Designing a minibinder against a halobacterial aspartate 1-decarboxylase

A tyrosine at the end of a target strand is the landmark of this site on aspartate 1-decarboxylase from Halobacteria. The strand offers backbone hydrogen bonds, with charged side chains around it and a glycine-containing loop and a short helix nearby. Every structure and outcome here is a prediction, with no binding measurement behind it.

Target sequence: MKREMFHAKLHRARVTGADLDYEGSVTVGPELLRTAGIKEHERVQIVNVSNGERLETYTIEGDEGELCLNGAAARLAEVGDTVILIAYATYDDDEEPAPTVVHLDEANNVVSVD

Starting binder, 66 residues: GWRRVDFDSEDALRAFADAQYDYLMERPGFEGFMLALGPNAPYALEFNAKDEADYEEVARRAEEFS

Here is the predicted structure of the unmutated complex.
């Protein structure tokens, strides 16, 4: 049996932009993606702590420190909102996940990695 | 512009997303998508299309899961 388990989180990242006129996606800084082990175009869930909205989309690589919600996703957040960005993977029952949690400051700098 | 397909449940939306993610990422006229899971607009696909044929094919695939 296979199970879907999170493999990476950007914990309490700040939304830096909301662009209604771009392709539906989330733009994320390269260091954030690399540190979390999340690839460009990977399917991610975004949980908006500030307003309770939830969505899934795919990542695209942007500028350092960037977390910009694009297209329809931009309607679900405002700049300055706090979000959790979560990537999932499918595991066999006998696998033990080793998830990465990246903790961020108010400017989306990495403070610690668990 | 943006088009919306509603799903009866989270399970239906997730089944669609899991089965069709590669198609959504590679489809002709790709202009991005979002899967809405929030309390105000739960269980929907929102997407752009460059022409009606692309819109109709995405909608057809989503309807099979709705």
């Amino acid at each position: 049996m296979k199970r879907e388990m999170f493999h990476a989180k950007l914990h309490r990242a700040r939304v830096t932009g909301a662009d209604l006129d771009y392709e539906g996606s989330v733009t994320v800084g390269p260091e954030l993606l690399r540190t979390a082990g999340i690839k460009e175009h990977e399917r991610v869930q975004i949980v908006n702590v500030s307003n309770g909205e939830r969505l899934e989309t795919y990542t695209i690589e942007g500028d350092e420190g960037e977390l910009c919600l694009n297209g329809a996703a931009a309607r679900l957040a405002e700049v300055g909102d706090t979000v959790i960005l979560i990537a999932y993977a499918t595991y066999d029952d006998d696998e033990e996940p080793a998830p990465t949690v990246v903790h961020l400051d108010e400017a989306n700098n990495v403070v610690s990695v668990d | 512009g943006w088009r919306r397909v509603d799903f009866d449940s989270e399970d239906a939306l997730r089944a669609f997303a899991d089965a069709q993610y590669d198609y959504l990422m590679e489809r002709p006229g790709f202009e991005g998508f979002m899967l809405a899971l929030g309390p105000n607009a739960p269980y929907a696909l929102e997407f752009n299309a460059k022409d009606e044929a692309d819109y109709e094919e995405v909608a057809r695939r989503a309807e099979e899961f709705s």

The binder's second strand pairs with the target strand, using the backbones of L35, L37 and G38 to bond to target E56 and R54. Binder M34 lies against target L55, A72, A73 and L76, while binder M25, F30 and F33 surround the tyrosine, target Y58. Salt bridges link binder R14 to target E4 and E56, binder D18 to target R43, and binder E46 to target R75. All changes are in the binder. Each design is built on and compared with the template, meaning the best design so far, which is initially the starting binder.

Design 1. E31R+G32V+F33W is predicted to be severely damaging, and no reliable binding pose emerges. In the template, loop residues E31 and G32 only graze target E23 and G24, while F33 begins the second strand, resting on target Y58 and bonding through its backbone to target G24 and T57. A branched valine and a larger ring may crowd this corner, but the changes cannot be judged separately here.

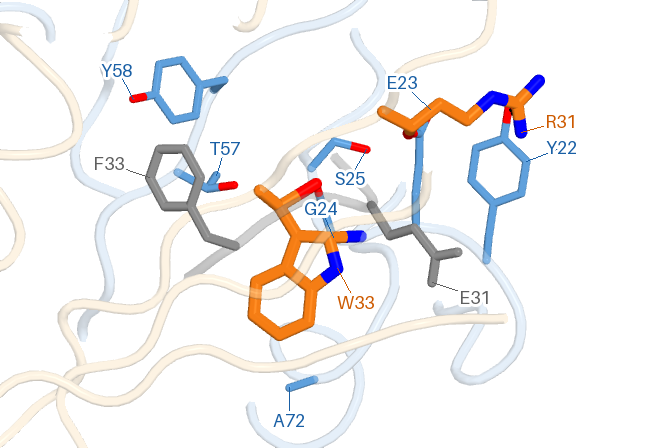
F33W and E31R near target E23, G24, T57 and Y58, with old side chains in gray, new ones in orange and target residues in blue. In every panel, a dashed line is a polar contact in that particular model; the text counts only contacts that most of the models share.

Design 2. E31R alone is computed to be neutral and is not retained. Reversing the charge near target E23 might seem useful, but the arginine only brushes that residue and target Y58, forming no salt bridge. This points to G32V, F33W or the combination as the trouble in design 1.

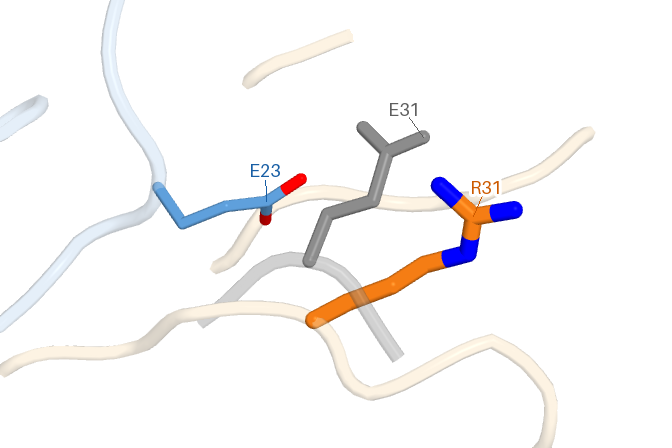
E31R beside target E23.

Design 3. Y21Q+F30N+L37H is disfavored by the calculation, which cannot place the binder with confidence. The template has helix residue Y21 against target R43, loop residue F30 against target Y58, and strand residue L37 against target R54 and E56. Making all three more polar plausibly weakens packing across the interface, though no single change can be blamed.

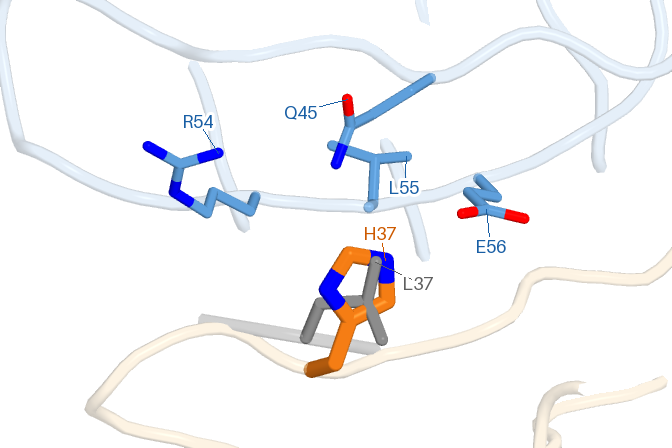
L37H with target Q45, R54, L55 and E56.

Design 4. Y21W is strongly favored by the calculation and becomes the template. The tyrosine, on the binder's first helix, lies against target R43 and hydrogen-bonds to the backbone of target H41. Tryptophan gives up that bond, keeps the arginine contact and reaches target T57, while binder L37 also picks up target Q45. The broader ring probably covers this patch better, and an indole is a good partner for an arginine side chain.

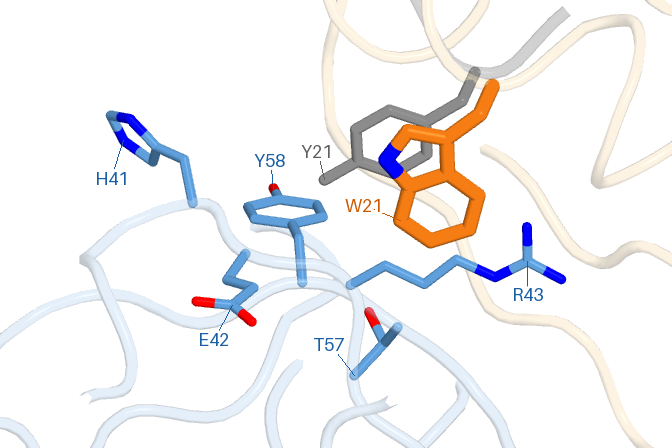
Y21W among target H41, R43, T57 and Y58.

Design 5. W21S+L35N+L37V is computed to be highly unfavorable, leaving the binder without a dependable pose. Serine removes the ring that covers target R43 and T57. On the pairing strand, asparagine replaces the leucine lying on target E56, and valine shortens the one spanning target Q45, R54, L55 and E56. The combined loss of nonpolar surface is a likely cause.

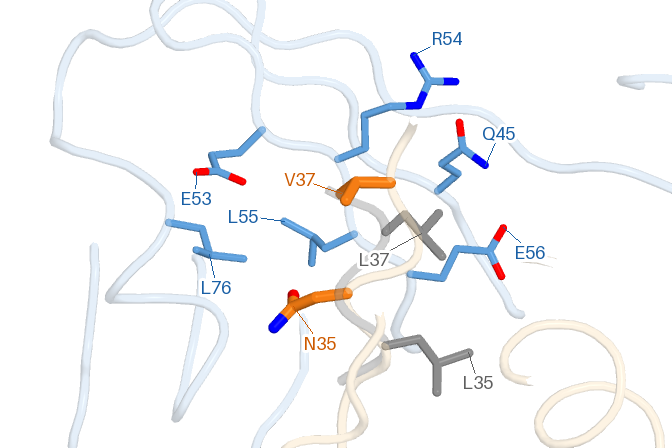
L37V and L35N overlaid on the template's pose, near target Q45, R54, L55 and E56.

Design 6. The calculation strongly disfavors F33L+L37W+N40I. L33 still meets target Y58 and adds a backbone bond to target G24, and W37 touches the same residues as the leucine did. In the following loop, I40 trades the asparagine's hydrogen bond to target E53 for one through its backbone, and reaches target L76. Binder G38, however, loses its backbone pairing with target R54, and binder M25 leaves target H41. The larger residues may disturb the end of the paired strands, although these contacts hardly account for so large a drop.

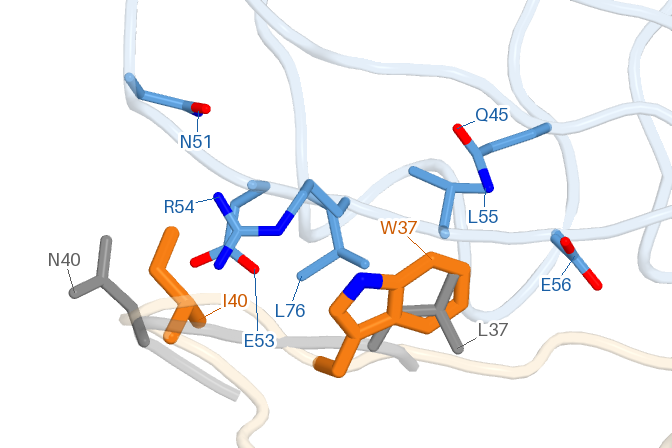
L37W and N40I with target Q45, E53, R54, E56 and L76.

Design 7. W21H is predicted to be damaging. Histidine stays against target R43 and restores the hydrogen bond to the backbone of target H41, and the backbone of binder A17 bonds to target R43. The contact with target T57 disappears. As with tyrosine, polar bonding here seems to be worth less than the coverage of the larger ring.

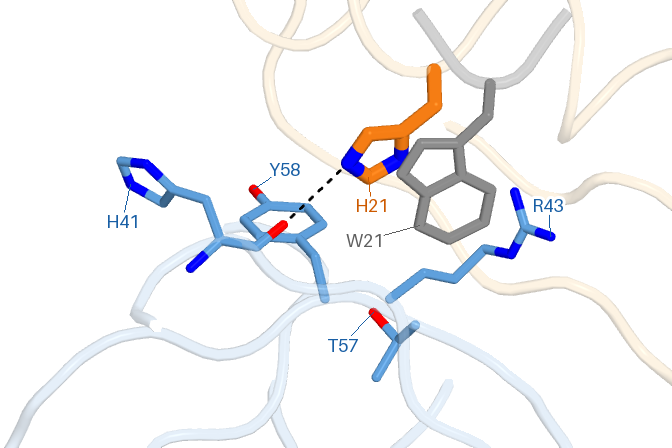
W21H with target H41, R43, T57 and Y58.

Design 8. P39L is computed to be unfavorable. The proline, just past the pairing strand, rests on target E53, whereas leucine meets target G52. The effects spread: binder N40 no longer lies against target E53, L37 leaves target Q45, and W21 moves from target T57 to Y58. A new salt bridge from binder E10 to target R54 does not compensate. Proline's rigidity may help hold the loop, and with it the binder, in position.

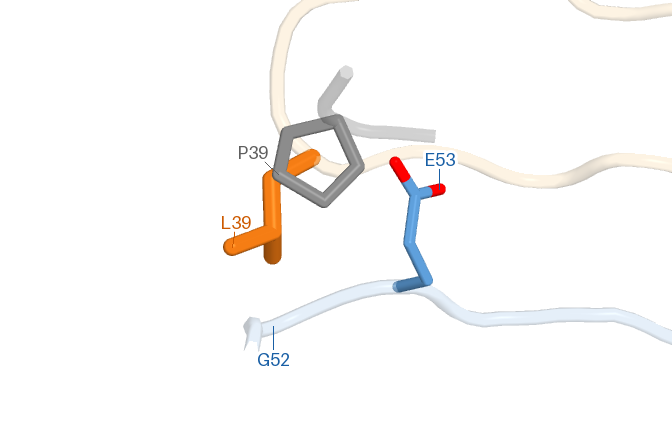
P39L beside target G52 and E53.

Design 9. L35N+L37D+A41K is heavily disfavored by the calculation, and no credible complex results. Both strand leucines that lie on target E56 become polar, and the aspartate would bring a negative charge near that glutamate. Asparagine and aspartate are also poor strand formers. Loop residue A41 has only glancing contact with target E53 and L76, so the leucine changes are the likelier cause, though this is not tested separately.

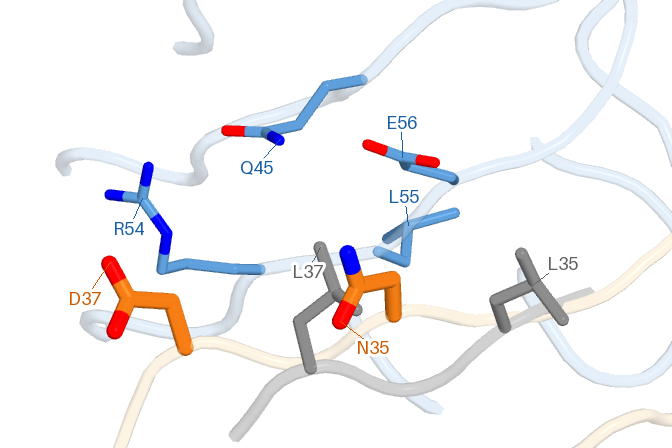
L37D and L35N overlaid on the template's pose, with target Q45, R54, L55 and E56.

Design 10. For M34K+L35K+A36K the prediction is severe damage, with the binder's placement left uncertain. Consecutive lysines now occupy the middle of the pairing strand. They replace M34, which sits among nonpolar target L55, A72, A73 and L76, along with L35 on target E56 and A36 at the fringe of target R54. Burying a charge at position 34 is probably costly, and the lysines may also destabilize the binder's own sheet.

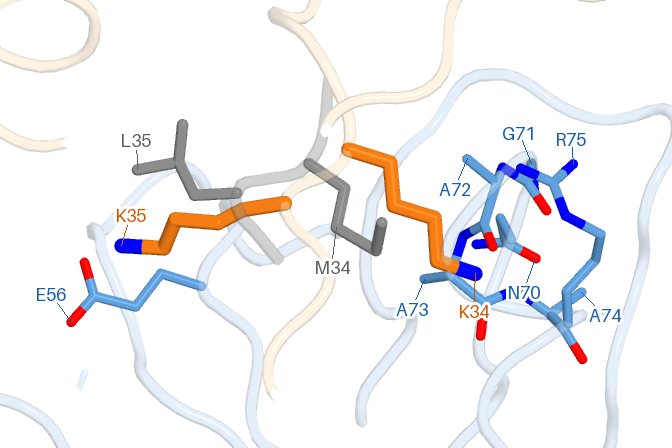
M34K and L35K overlaid on the template's pose, near target E56, A72, A73 and R75.

Design 11. G32R is computed to be very unfavorable. The loop glycine scarcely contacts target G24 and Y58, while arginine lies against target E23 and G24, forms a salt bridge with the former and hydrogen-bonds to target Y58. These added contacts do not explain the result. The loop may need glycine's backbone freedom or small size, which would also fit design 1.

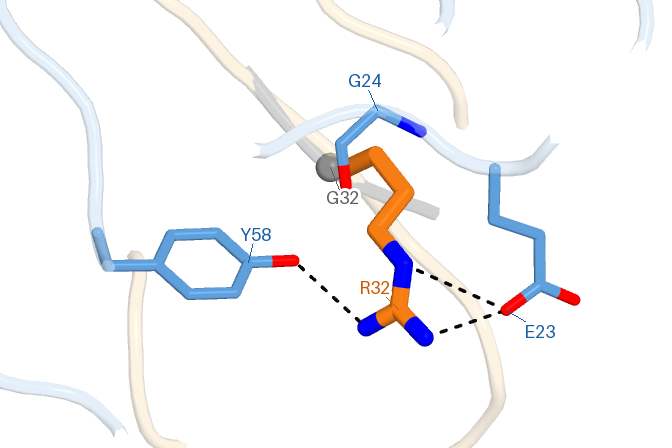
G32R with target E23, G24 and Y58.

Design 12. The calculation disfavors W21F. Phenylalanine keeps the contact with target R43 but neither reaches target T57 nor bonds to target H41. Tyrosine, histidine and phenylalanine all fall short of tryptophan, which suggests that ring size matters more here than aromatic character alone.

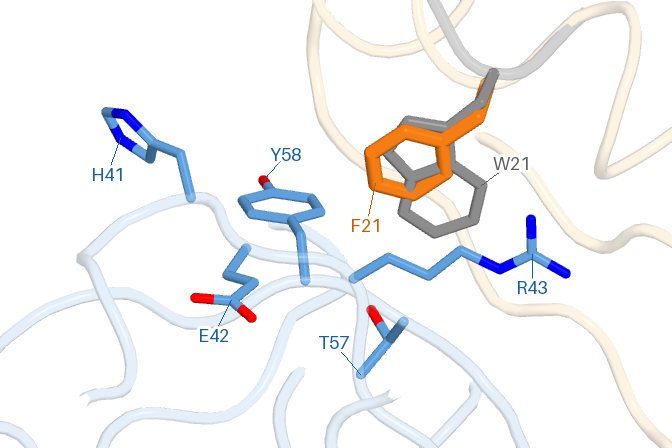
W21F among target H41, R43, T57 and Y58.

Design 13. W21L+F33T+M34N is predicted to be highly damaging and yields no trustworthy pose. It removes the indole from target R43 and T57, the phenyl ring from target Y58, and the methionine from the nonpolar patch around target L55 and A73. Each replacement is smaller and two are polar, so lost packing is a reasonable explanation, with the share of each change unknown.

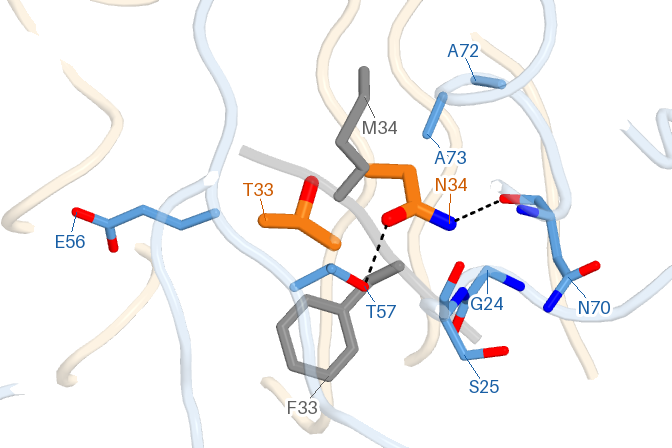
M34N and F33T near target G24, T57, A72 and A73.

Design 14. P28F+F30D+E31R is predicted to be highly advantageous, and all three changes join W21 in the template. P28, at the end of the first helix, has no stable target contact, and F30 lies on target Y58. Afterward D30 only skims target E23 and Y58, but the backbones of binder F28, G29 and G32 hydrogen-bond to target Y58, and that of R31 pairs with target G24. Binder E10 gains a salt bridge to target R54, while binder W2 and L37 lose target G24 and Q45, respectively. The loop appears to reshape around the tyrosine. E31R was neutral alone on an earlier template, but the contributions of P28F and F30D are not isolated.

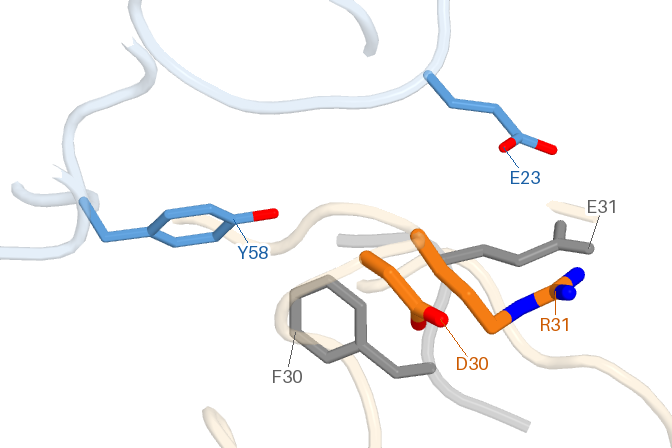
E31R and F30D beside target E23 and Y58.

Design 15. G32S+L37E+N48A is computed to be unfavorable. S32 contacts target G24 and bonds to its backbone, in place of the glycine's bond to target Y58. E37 keeps the strand pairing and hydrogen-bonds to target Q45, but it leaves target L55 and sits close to the like charge of target E56. On the third strand, N48A removes only a faint contact with target E23. Binder E10 loses its salt bridge, and P39 leaves target E53. Charge repulsion and a disturbed loop are both plausible causes.

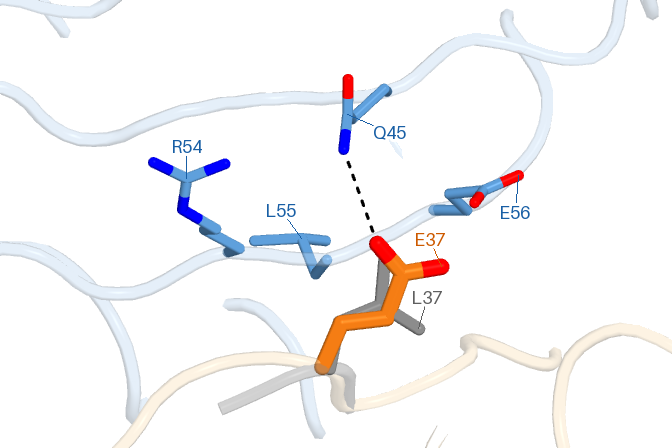
L37E with target Q45, R54, L55 and E56.

Design 16. D18W is disfavored by the calculation. The aspartate, a helical turn from binder W21, forms a salt bridge with target R43. Tryptophan lies against that arginine instead, and binder L37 regains target Q45. With one indole already alongside, the arginine seems better served by a countercharge than by another ring.

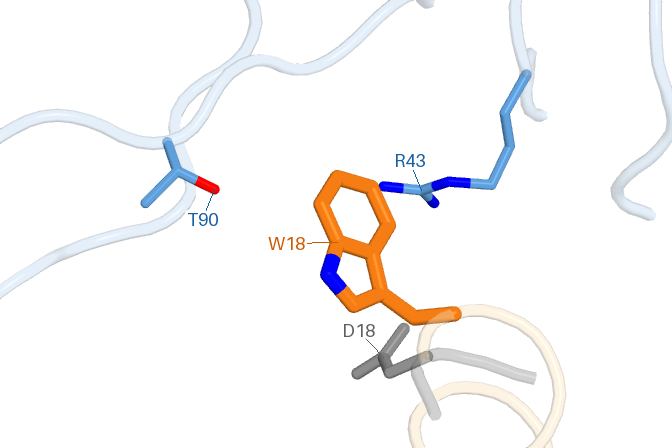
D18W with target R43 and T90.

Design 17. R31S is predicted to be tolerated, with no clear gain, so R31 stays. Serine has only light contact with target E23, G24 and Y58. The backbone bond from this position to target G24 is lost, as is the one from binder G32 to target Y58. Neither those bonds nor the arginine side chain appears essential to the gain in design 14.

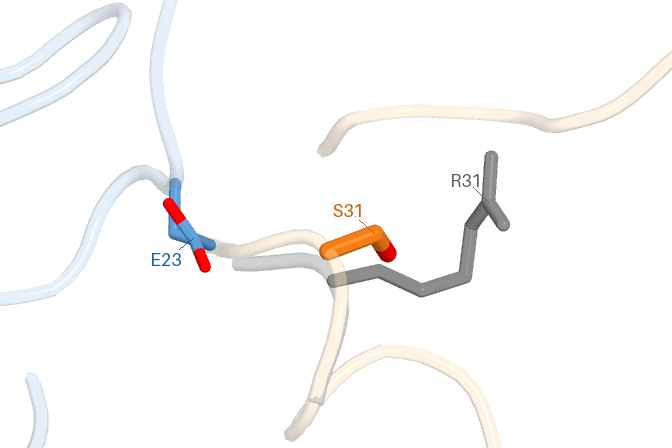
R31S beside target E23.

Design 18. With A36V the computed outcome is essentially unchanged, and the template keeps its alanine. A36, in the pairing strand, just grazes target R54. Valine reaches target L76, but binder M34 loses target L55, so one nonpolar contact may simply offset the other.

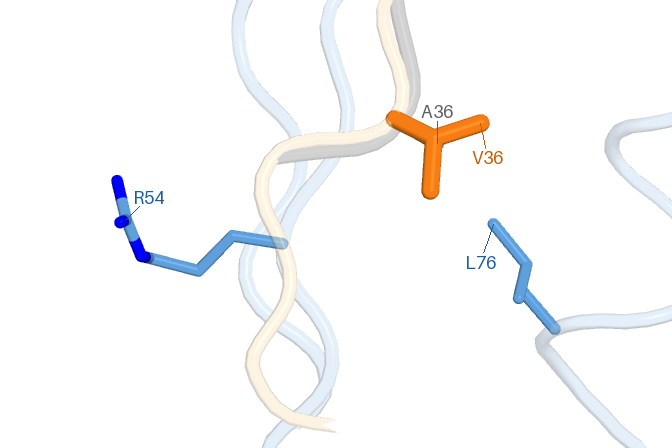
A36V with target R54 and L76.

The best design overall is design 14, which carries Y21W+P28F+F30D+E31R. The calculation favors it strongly over the starting binder and models its interface with confidence.

Final binder: GWRRVDFDSEDALRAFADAQWDYLMERFGDRGFMLALGPNAPYALEFNAKDEADYEEVARRAEEFS

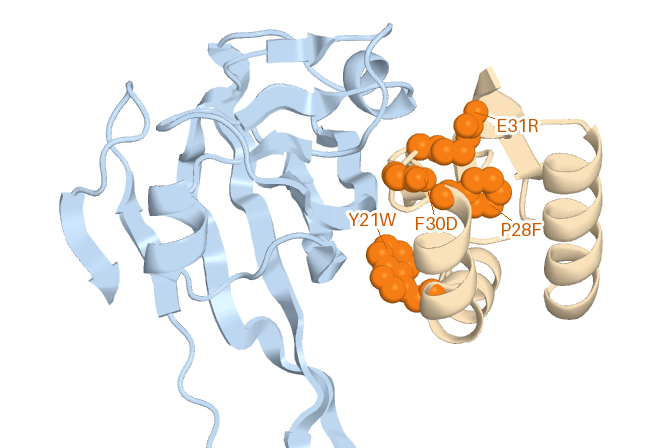
The final complex, with the target in pale blue, the binder in pale orange and side chains that differ from the start as orange spheres.

The predictions favor a binder that pairs a strand with target R54 to T57 and covers it with nonpolar side chains. Binder M34 faces the patch of target L55, A72, A73 and L76, L35 and L37 lie across target E56, and F33 meets target Y58. Designs that make these positions polar or charged all fare worse, although each includes other changes. The evidence is more direct around target R43, where the calculation prefers tryptophan at binder position 21, large enough to reach target T57, with an acidic residue at 18.

Around target Y58, the favored arrangement is a loop that offers backbone hydrogen bonds, obtained here with F28 and D30 together and glycine retained at 32. Proline is preferred to leucine at binder position 39, while positions 31 and 36 accept the modest range of side chains tried alone. The predictions argue against smaller rings at 21, trading away the salt bridge at 18, a bulky residue at 32 and, less directly, charge at 34 or an acid at 37. An added hydrogen bond or salt bridge is not enough by itself to improve predicted binding at this site.